Client: The target is an ArsR family transcriptional regulator from Paenibacillus sp. 1011MAR3C5, and its helices mix greasy side chains with charged ones. How does a 71-residue minibinder cover the first kind without stranding the second away from water?

Target sequence: MVEYIDDNEQLDRIFHALSDGTRREMLKLMAERERTVSELAEPFAMSLAAASKHVKVLEHAGLLHRTVQGRTHHCRLESDTMAQAMKWLKFYERIWTASFDALERELMGGLSEDE

Starting binder: SSNEDEEEKRERLRELLELFRELREAHEDVVEKMDRAEEDDEALPVIEFIEATDVLRPGVRYIRERLRELN

The predicted pose of the binder on its target:
Amino acid sequence: MVEYIDDNEQLDRIFHALSDGTRREMLKLMAERERTVSELAEPFAMSLAAASKHVKVLEHAGLLHRTVQGRTHHCRLESDTMAQAMKWLKFYERIWTASFDALERELMGGLSEDE
Amino acid sequence: SSNEDEEEKRERLRELLELFRELREAHEDVVEKMDRAEEDDEALPVIEFIEATDVLRPGVRYIRERLRELN
């Protein structure tokens, strides 16, 4: 059994962070290797300020860890948070299966009942 | 008339059922990818699952809202 964490603000932050396509692409880049904020900004032709804003949203969600070495900010995936997200999504998938079965039954019932 | 309303309701239910089938198939595709990634101990399919969520979550919400309006 997996505990449902619907009232967890961290989960809400994760979904908000992942709802943006640019942030998803940034995560893909970090999955390959650690990146600087400049490196995350470059593929999208965006300012460092704009990229830093995205990075802060990801960091607030716990999806990346930022390390400062001198003036350079290095970003890497939080492997524990990413693994936790995977397990949560697998749990959510099982709830979706039950929800799909129930929804299908309701839709079919409306179509075939007392014809 | 109420007969015309019932036929319109059934046609909308058929449209929702078709959308439901598309969403269910997309969900099953994502589950298969996650299962393969778990076997390989990889985290990248999390991103692919999230990209599919752009379709799944609003689609299911849409179906449920329309279904409530019909009931």

Consultant: That depends on which side chain meets which, and the starting binder has no convincingly predicted pose to guide us. All structures and outcomes here come from a prediction model and may not reflect real binding. Each round alters the parent sequence, meaning the best design so far.

Client: Should the variant with D35->R, E42->I and T53->V be considered a downgrade from the start?

Consultant: No, it is a large predicted upgrade and becomes the parent sequence. A defined pose appears, with binder R35 forming a salt bridge to target E93, I42 lying against target M82, A83 and M86, and V53 against target W96. Replacing polar groups with hydrocarbon plausibly suits those nonpolar patches, though the three changes share the credit.

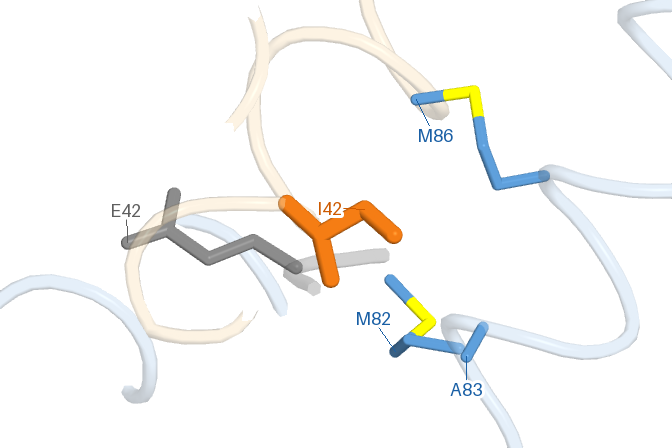
E42->I beside target M82, A83 and M86, with the old binder laid onto the new pose, the old side chain gray, the new one orange and target residues blue. Throughout, dashed lines are the polar contacts of just the one model drawn; the text counts only contacts that most of the models share.

Client: How is the thermodynamic favourability of binding affected by L16->V, E51->A and I63->L?

Consultant: It is predicted to fall sharply, so the parent sequence stays. No reliable pose remains. In the parent, binder E51 pairs with target R24 and K28, L16 touches target L107, and I63 touches target L103 and L107. Losing the acid is a reasonable suspect, but the two subtler changes may also contribute.

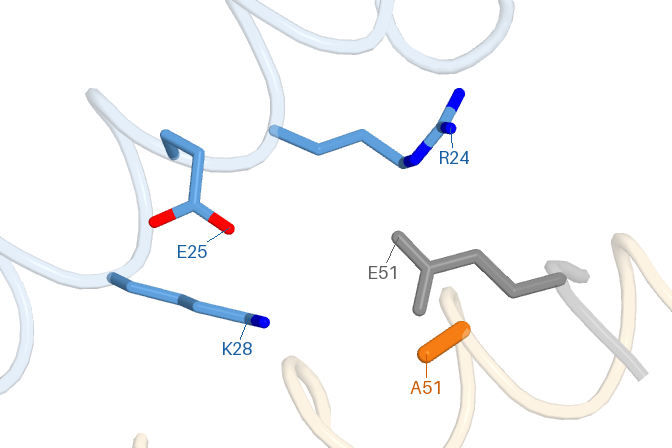
E51->A with target R24, E25 and K28.

Client: What's the likely effect of F49->Y?

Consultant: Likely a gain in binding, and it is carried forward. The binder's ring keeps target L89 and E93 but leaves Y92, while binder L56 picks up target W96 and M34 loses target K90. A hydroxyl may suit this partly polar spot, although no new hydrogen bond appears to explain the gain.

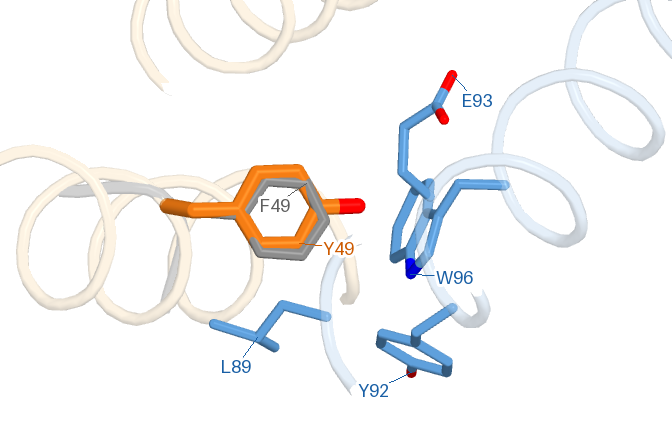
F49->Y with target L89, Y92, E93 and W96.

Client: Is the variant with R24->N and I50->Y a step down from the parent sequence?

Consultant: Yes, a large predicted downgrade, and it is dropped. Binder R24 bridges to target D101 and E104, whereas the shorter, neutral asparagine keeps only the contact with target F100. Binder Y50 still meets target F15 and L18, but trades L89 for the target's own R24. Lost charge pairing, extra bulk or both could be responsible.

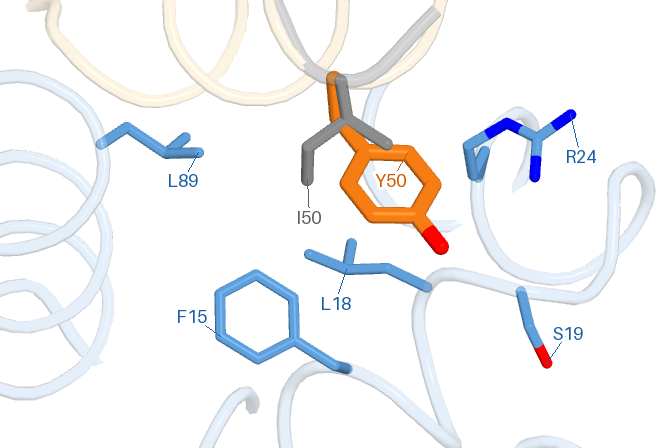
I50->Y with target F15, L18, S19, R24 and L89.

Client: What do F20->T and M34->L do to the favourability of binding?

Consultant: It goes up in the prediction, and both join the parent sequence. Binder F20 touches target F100, L103, E104 and L107, while threonine touches only L103. L34 keeps the methionine's partners, target M86 and L89. Binder L17 and R21 now reach target E104, and binder R24 hydrogen-bonds to the backbone of target F100. Removing the ring may let that helix settle better, but neither change is tested alone.

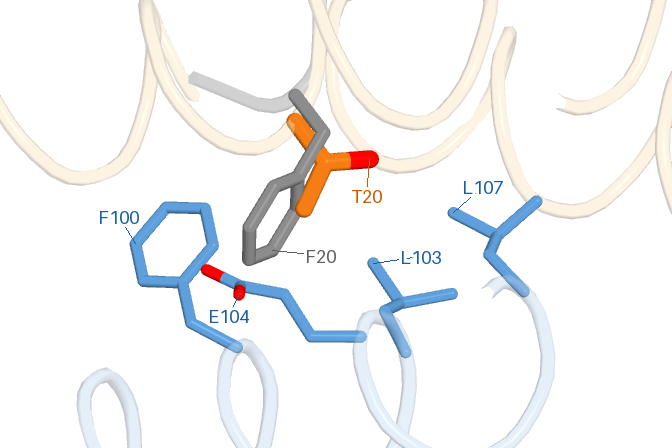
F20->T with target F100, L103, E104 and L107.

Client: What should we expect from L44->H?

Consultant: Likely no real change, so leucine stays. Either side chain rests against target K28. The salt bridge from binder E51 to K28 disappears, which suggests that this one pairing is dispensable.

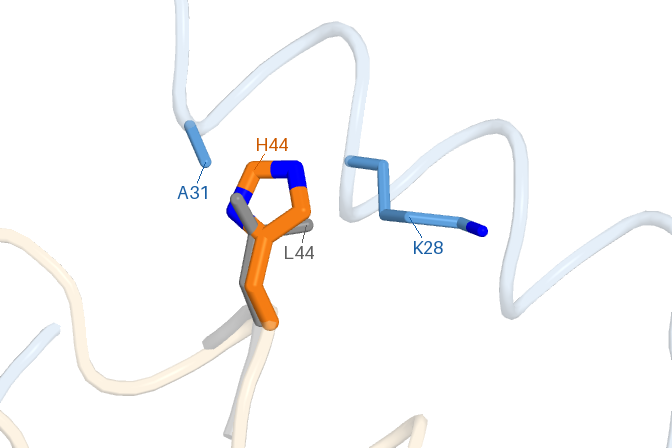
L44->H with target K28 and A31.

Client: Would L56->I with R57->A count as a downgrade?

Consultant: No, essentially a lateral move in the prediction, and the parent sequence stands. Both binder positions touch target W96 before and after. Even alanine manages it at 57, so the arginine's length and charge seem to add little.

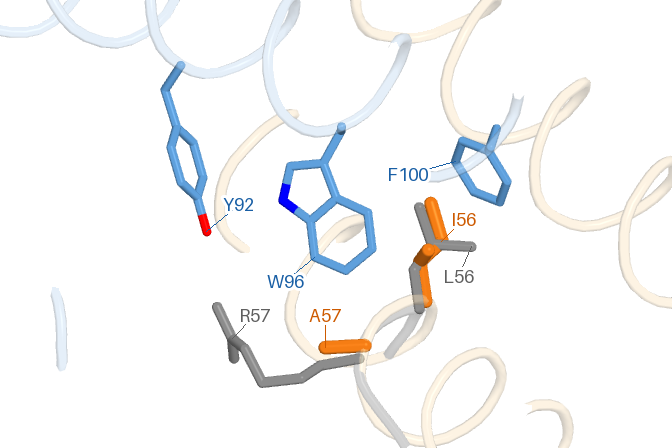
L56->I and R57->A with target Y92, W96 and F100.

Client: How does the favourability of binding respond to L44->H with L67->R?

Consultant: It is predicted to be unaffected, and neither is kept. Binder H44 again lies against target K28, and the E51 bridge to that lysine again goes. At binder 67, arginine keeps target L107 but loses E106. Its hydrocarbon stem may stand in for leucine.

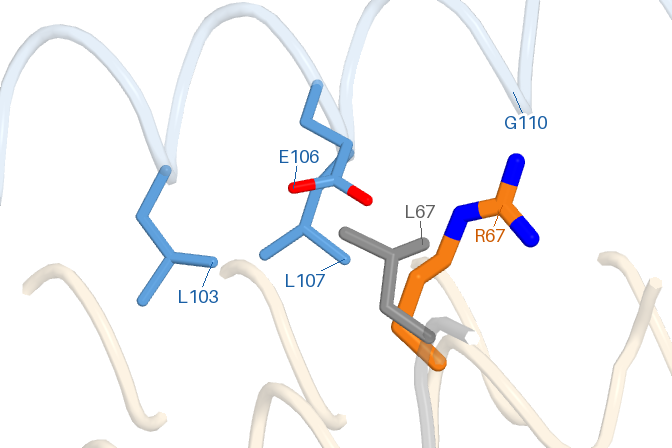
L67->R with target L103, E106, L107 and G110.

Client: What's the likely effect of D54->E with L67->R?

Consultant: Likely no real change in binding, so the parent sequence remains. Binder D54 has no lasting target contact, while the longer glutamate reaches target R24 for a salt bridge. Binder R67 again keeps only target L107. The new ion pair brings no evident benefit, perhaps because it barely repays the water it displaces.

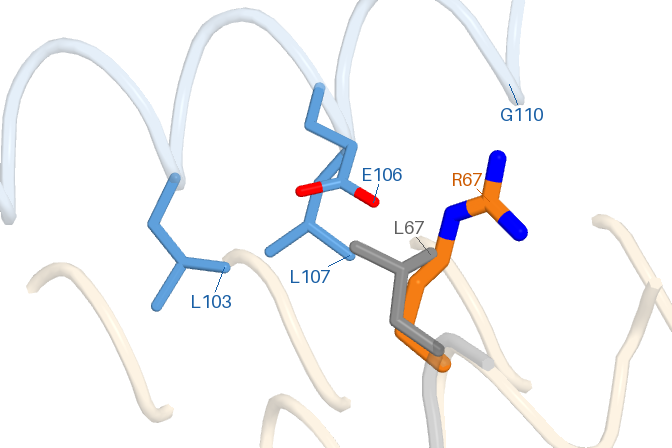
L67->R with target L103, E106, L107 and G110.

Client: Should we regard L34->Y with V46->K as a downgrade?

Consultant: Yes, a large one by prediction, and it is discarded. Binder L34 and V46 together cover target M82, M86 and L89. Tyrosine makes no consistent contact, lysine only grazes L89, and binder I42 loses all three of its partners. New contacts with target Y92 do not compensate. A charge and a large ring probably fit this greasy patch poorly, though their effects cannot be separated.

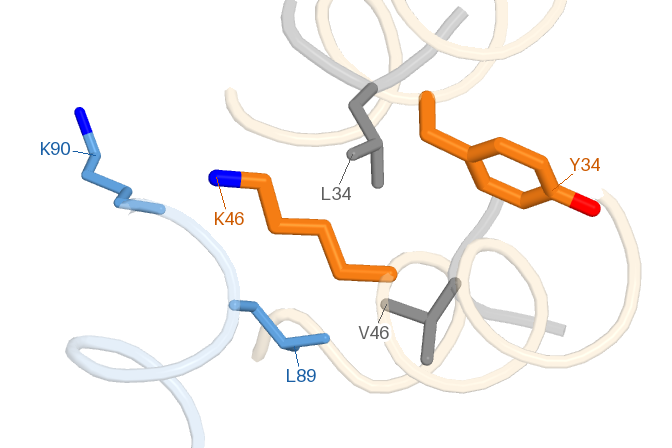
V46->K and L34->Y with target L89 and K90, the old binder laid onto the new pose.

Client: How is the favourability of binding affected by V31->G?

Consultant: The model leaves it about level, and valine stays. Binder V31 leans on target E93, which glycine scarcely reaches, and binder Y49 loses a contact it has regained with target Y92. A small hydrocarbon resting on an acid apparently contributes little.

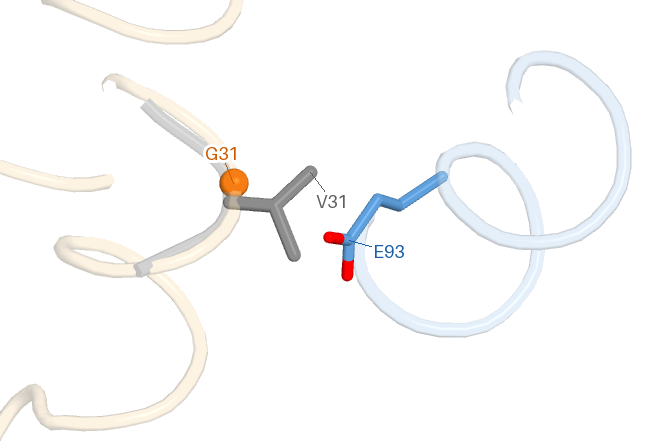
V31->G with target E93.

Client: What is likely to come of V46->W and I50->Y?

Consultant: Likely a large loss in binding, so both are dropped. Binder W46 keeps target M86 and adds A85, but gives up M82 and L89. Binder Y50 keeps target F15 and loses L18. Contacts also shift elsewhere, suggesting that the rings are too bulky for the seating that valine and isoleucine allow.

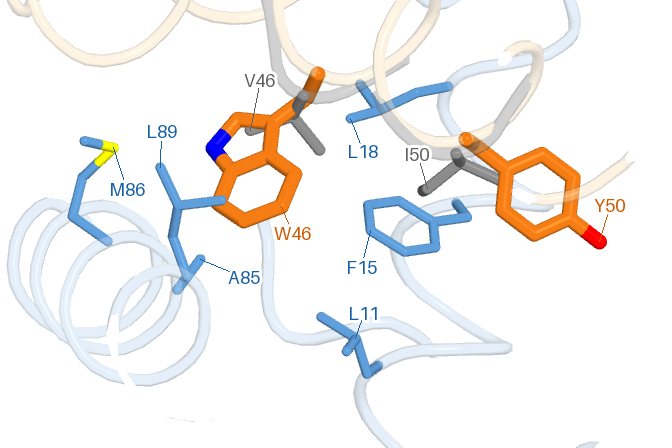
V46->W and I50->Y with target L11, F15, L18, A85, M86 and L89, the old binder laid onto the new pose.

Client: Is L34->G a downgrade from the parent sequence?

Consultant: Yes, a predicted downgrade, and leucine is retained. Its contacts with target M86 and L89 shrink to a brush with M86 and K90, and binder V46 also loses L89. A new salt bridge from binder R10 to target D114 does not make up for it. This lone change shows that position 34 matters, probably through nonpolar packing, though glycine may also weaken the helix.

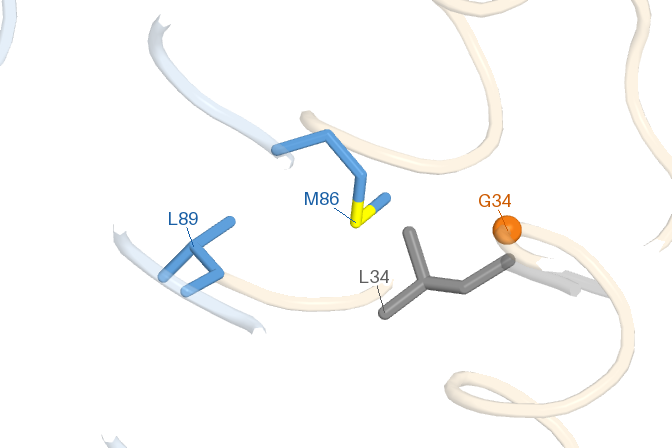
L34->G with target M86 and L89.

Client: What happens to the favourability of binding with E6->K and E51->R?

Consultant: It drops steeply in the prediction, and the parent sequence holds. The variant has no dependable pose. Binder E6 sits near target D114, so lysine there might have eased a repulsion. Arginine at binder 51, however, would face target R24 and K28, turning attraction into repulsion. That is the likelier culprit, although it is not isolated.

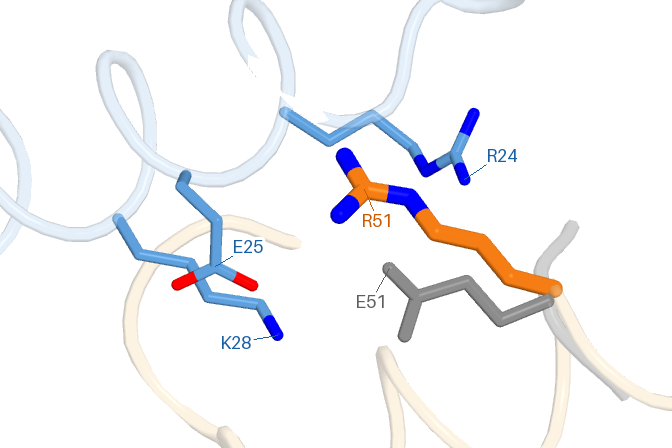
E51->R with target R24, E25 and K28, the variant laid onto the earlier design's pose.

Client: What's the likely effect of L34->S and L67->Y?

Consultant: Likely a loss in binding, and neither is carried forward. Binder S34 keeps target M86 and gains a backbone hydrogen bond with K90, but loses L89. Binder Y67 keeps target E106 and L107 and adds a hydrogen bond to the E106 backbone. The resemblance to the glycine result points toward lost packing at 34.

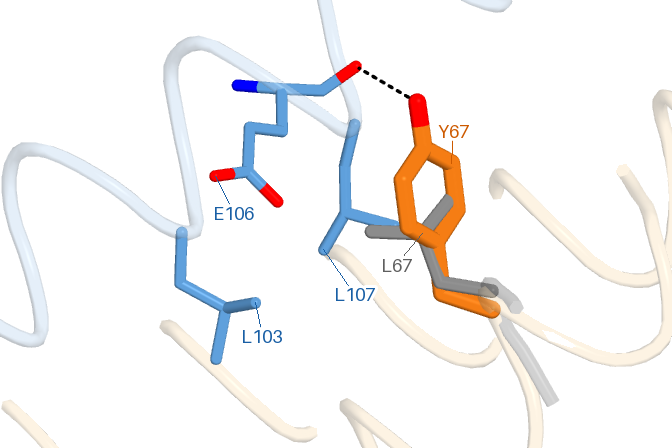
L67->Y with target L103, E106 and L107.

Client: Should the variant with E51->F, V53->A and L67->F be considered a downgrade?

Consultant: Yes, a large predicted downgrade, and it is set aside. Binder F51 lies against target R24, E25 and K28 but cannot form the glutamate's salt bridges. Binder A53 hardly reaches target W96, which valine covers, while F67 keeps the leucine's partners. The first two changes look more costly, but that is inference.

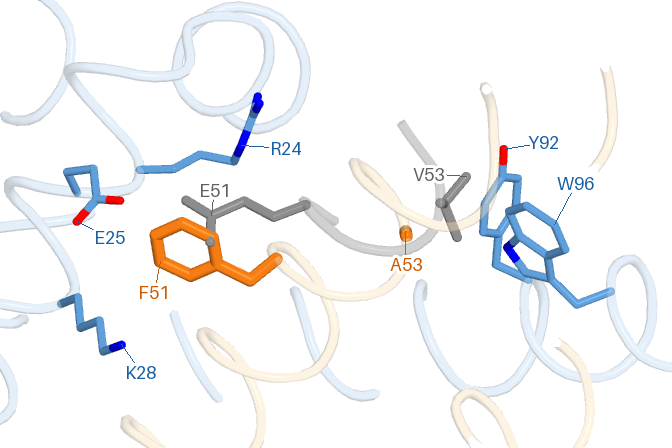
E51->F and V53->A with target R24, E25, K28, Y92 and W96.

Client: How does L67->R alone affect the favourability of binding?

Consultant: It is expected to be unaffected, so leucine stays. Here binder R67 touches both target E106 and L107, as leucine does, and forms no salt bridge. The position seems exposed enough to accept a charge without profiting from it.

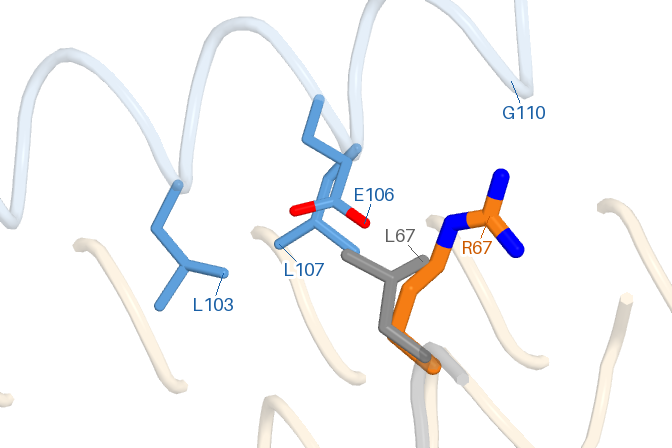
L67->R with target L103, E106, L107 and G110.

Client: What should we expect from L44->M with L67->T?

Consultant: Likely no real change, and the parent sequence is kept. Binder M44 still meets target K28, T67 still meets target E106 and L107, and binder A37 gains a contact with target M86. Both changed positions appear to tolerate varied side chains.

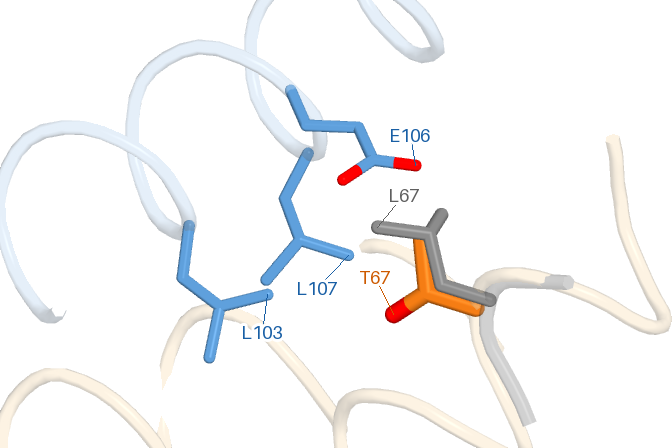
L67->T with target L103, E106 and L107.

Client: Is L56->I on its own a downgrade?

Consultant: No, the prediction makes it a lateral move, and it is not adopted. Either isomer at binder 56 lies against target W96, while binder R64 loses target L103 at no evident cost. The position of the branch seems unimportant here.

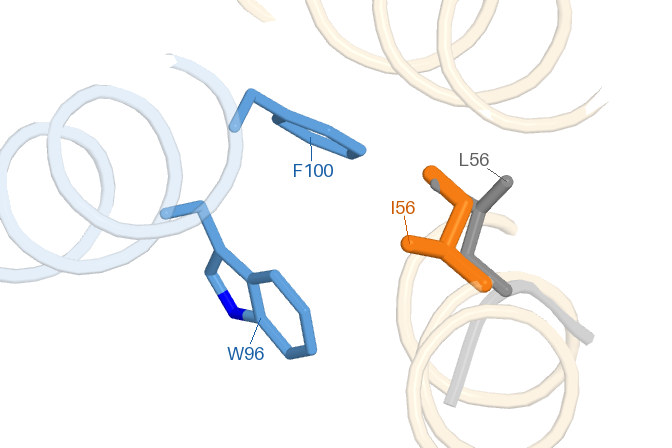
L56->I with target W96 and F100.

Client: Which design comes out best overall?

Consultant: The parent sequence from round five, carrying F20->T, M34->L, D35->R, E42->I, F49->Y and T53->V. It is predicted to bind far better than the start, with a confidently modelled interface.

Final binder: SSNEDEEEKRERLRELLELTRELREAHEDVVEKLRRAEEDDIALPVIEYIEAVDVLRPGVRYIRERLRELN

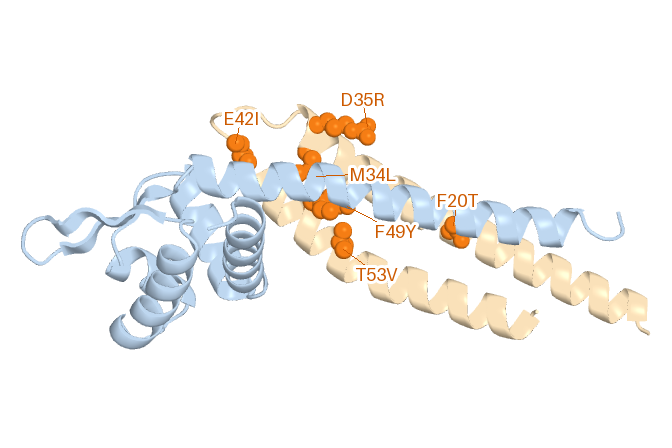
The whole final complex, with the target pale blue, the binder pale orange and the side chains that differ from the start shown as orange spheres.

Client: So what does this target want from a binder?

Consultant: The predictions favor medium-sized aliphatic side chains at binder 34, 42 and 46 over target M82, M86 and L89, and isoleucine at 50 against target F15 and L18. They favor valine at 53 on target W96, tyrosine at 49 beside target L89 and E93, and threonine at 20, alongside leucine at 34, over the original pair. Around that packing, they favor complementary charges: binder E51 facing target R24 and K28, binder R21 and R24 facing the acidic D101 and E104 patch, and binder R35 facing target E93.

They argue against shrinking 34, placing large rings at 34, 46 or 50, putting a charge at 46, or removing the charges at binder 24 and 51. Most of that evidence comes from combined changes, so the single changes at 34 and 49 give the firmest lessons. Binder 31, 44, 54, 56, 57 and 67 look tolerant of the substitutions tried, and an extra salt bridge or hydrogen bond does not by itself promise better predicted binding.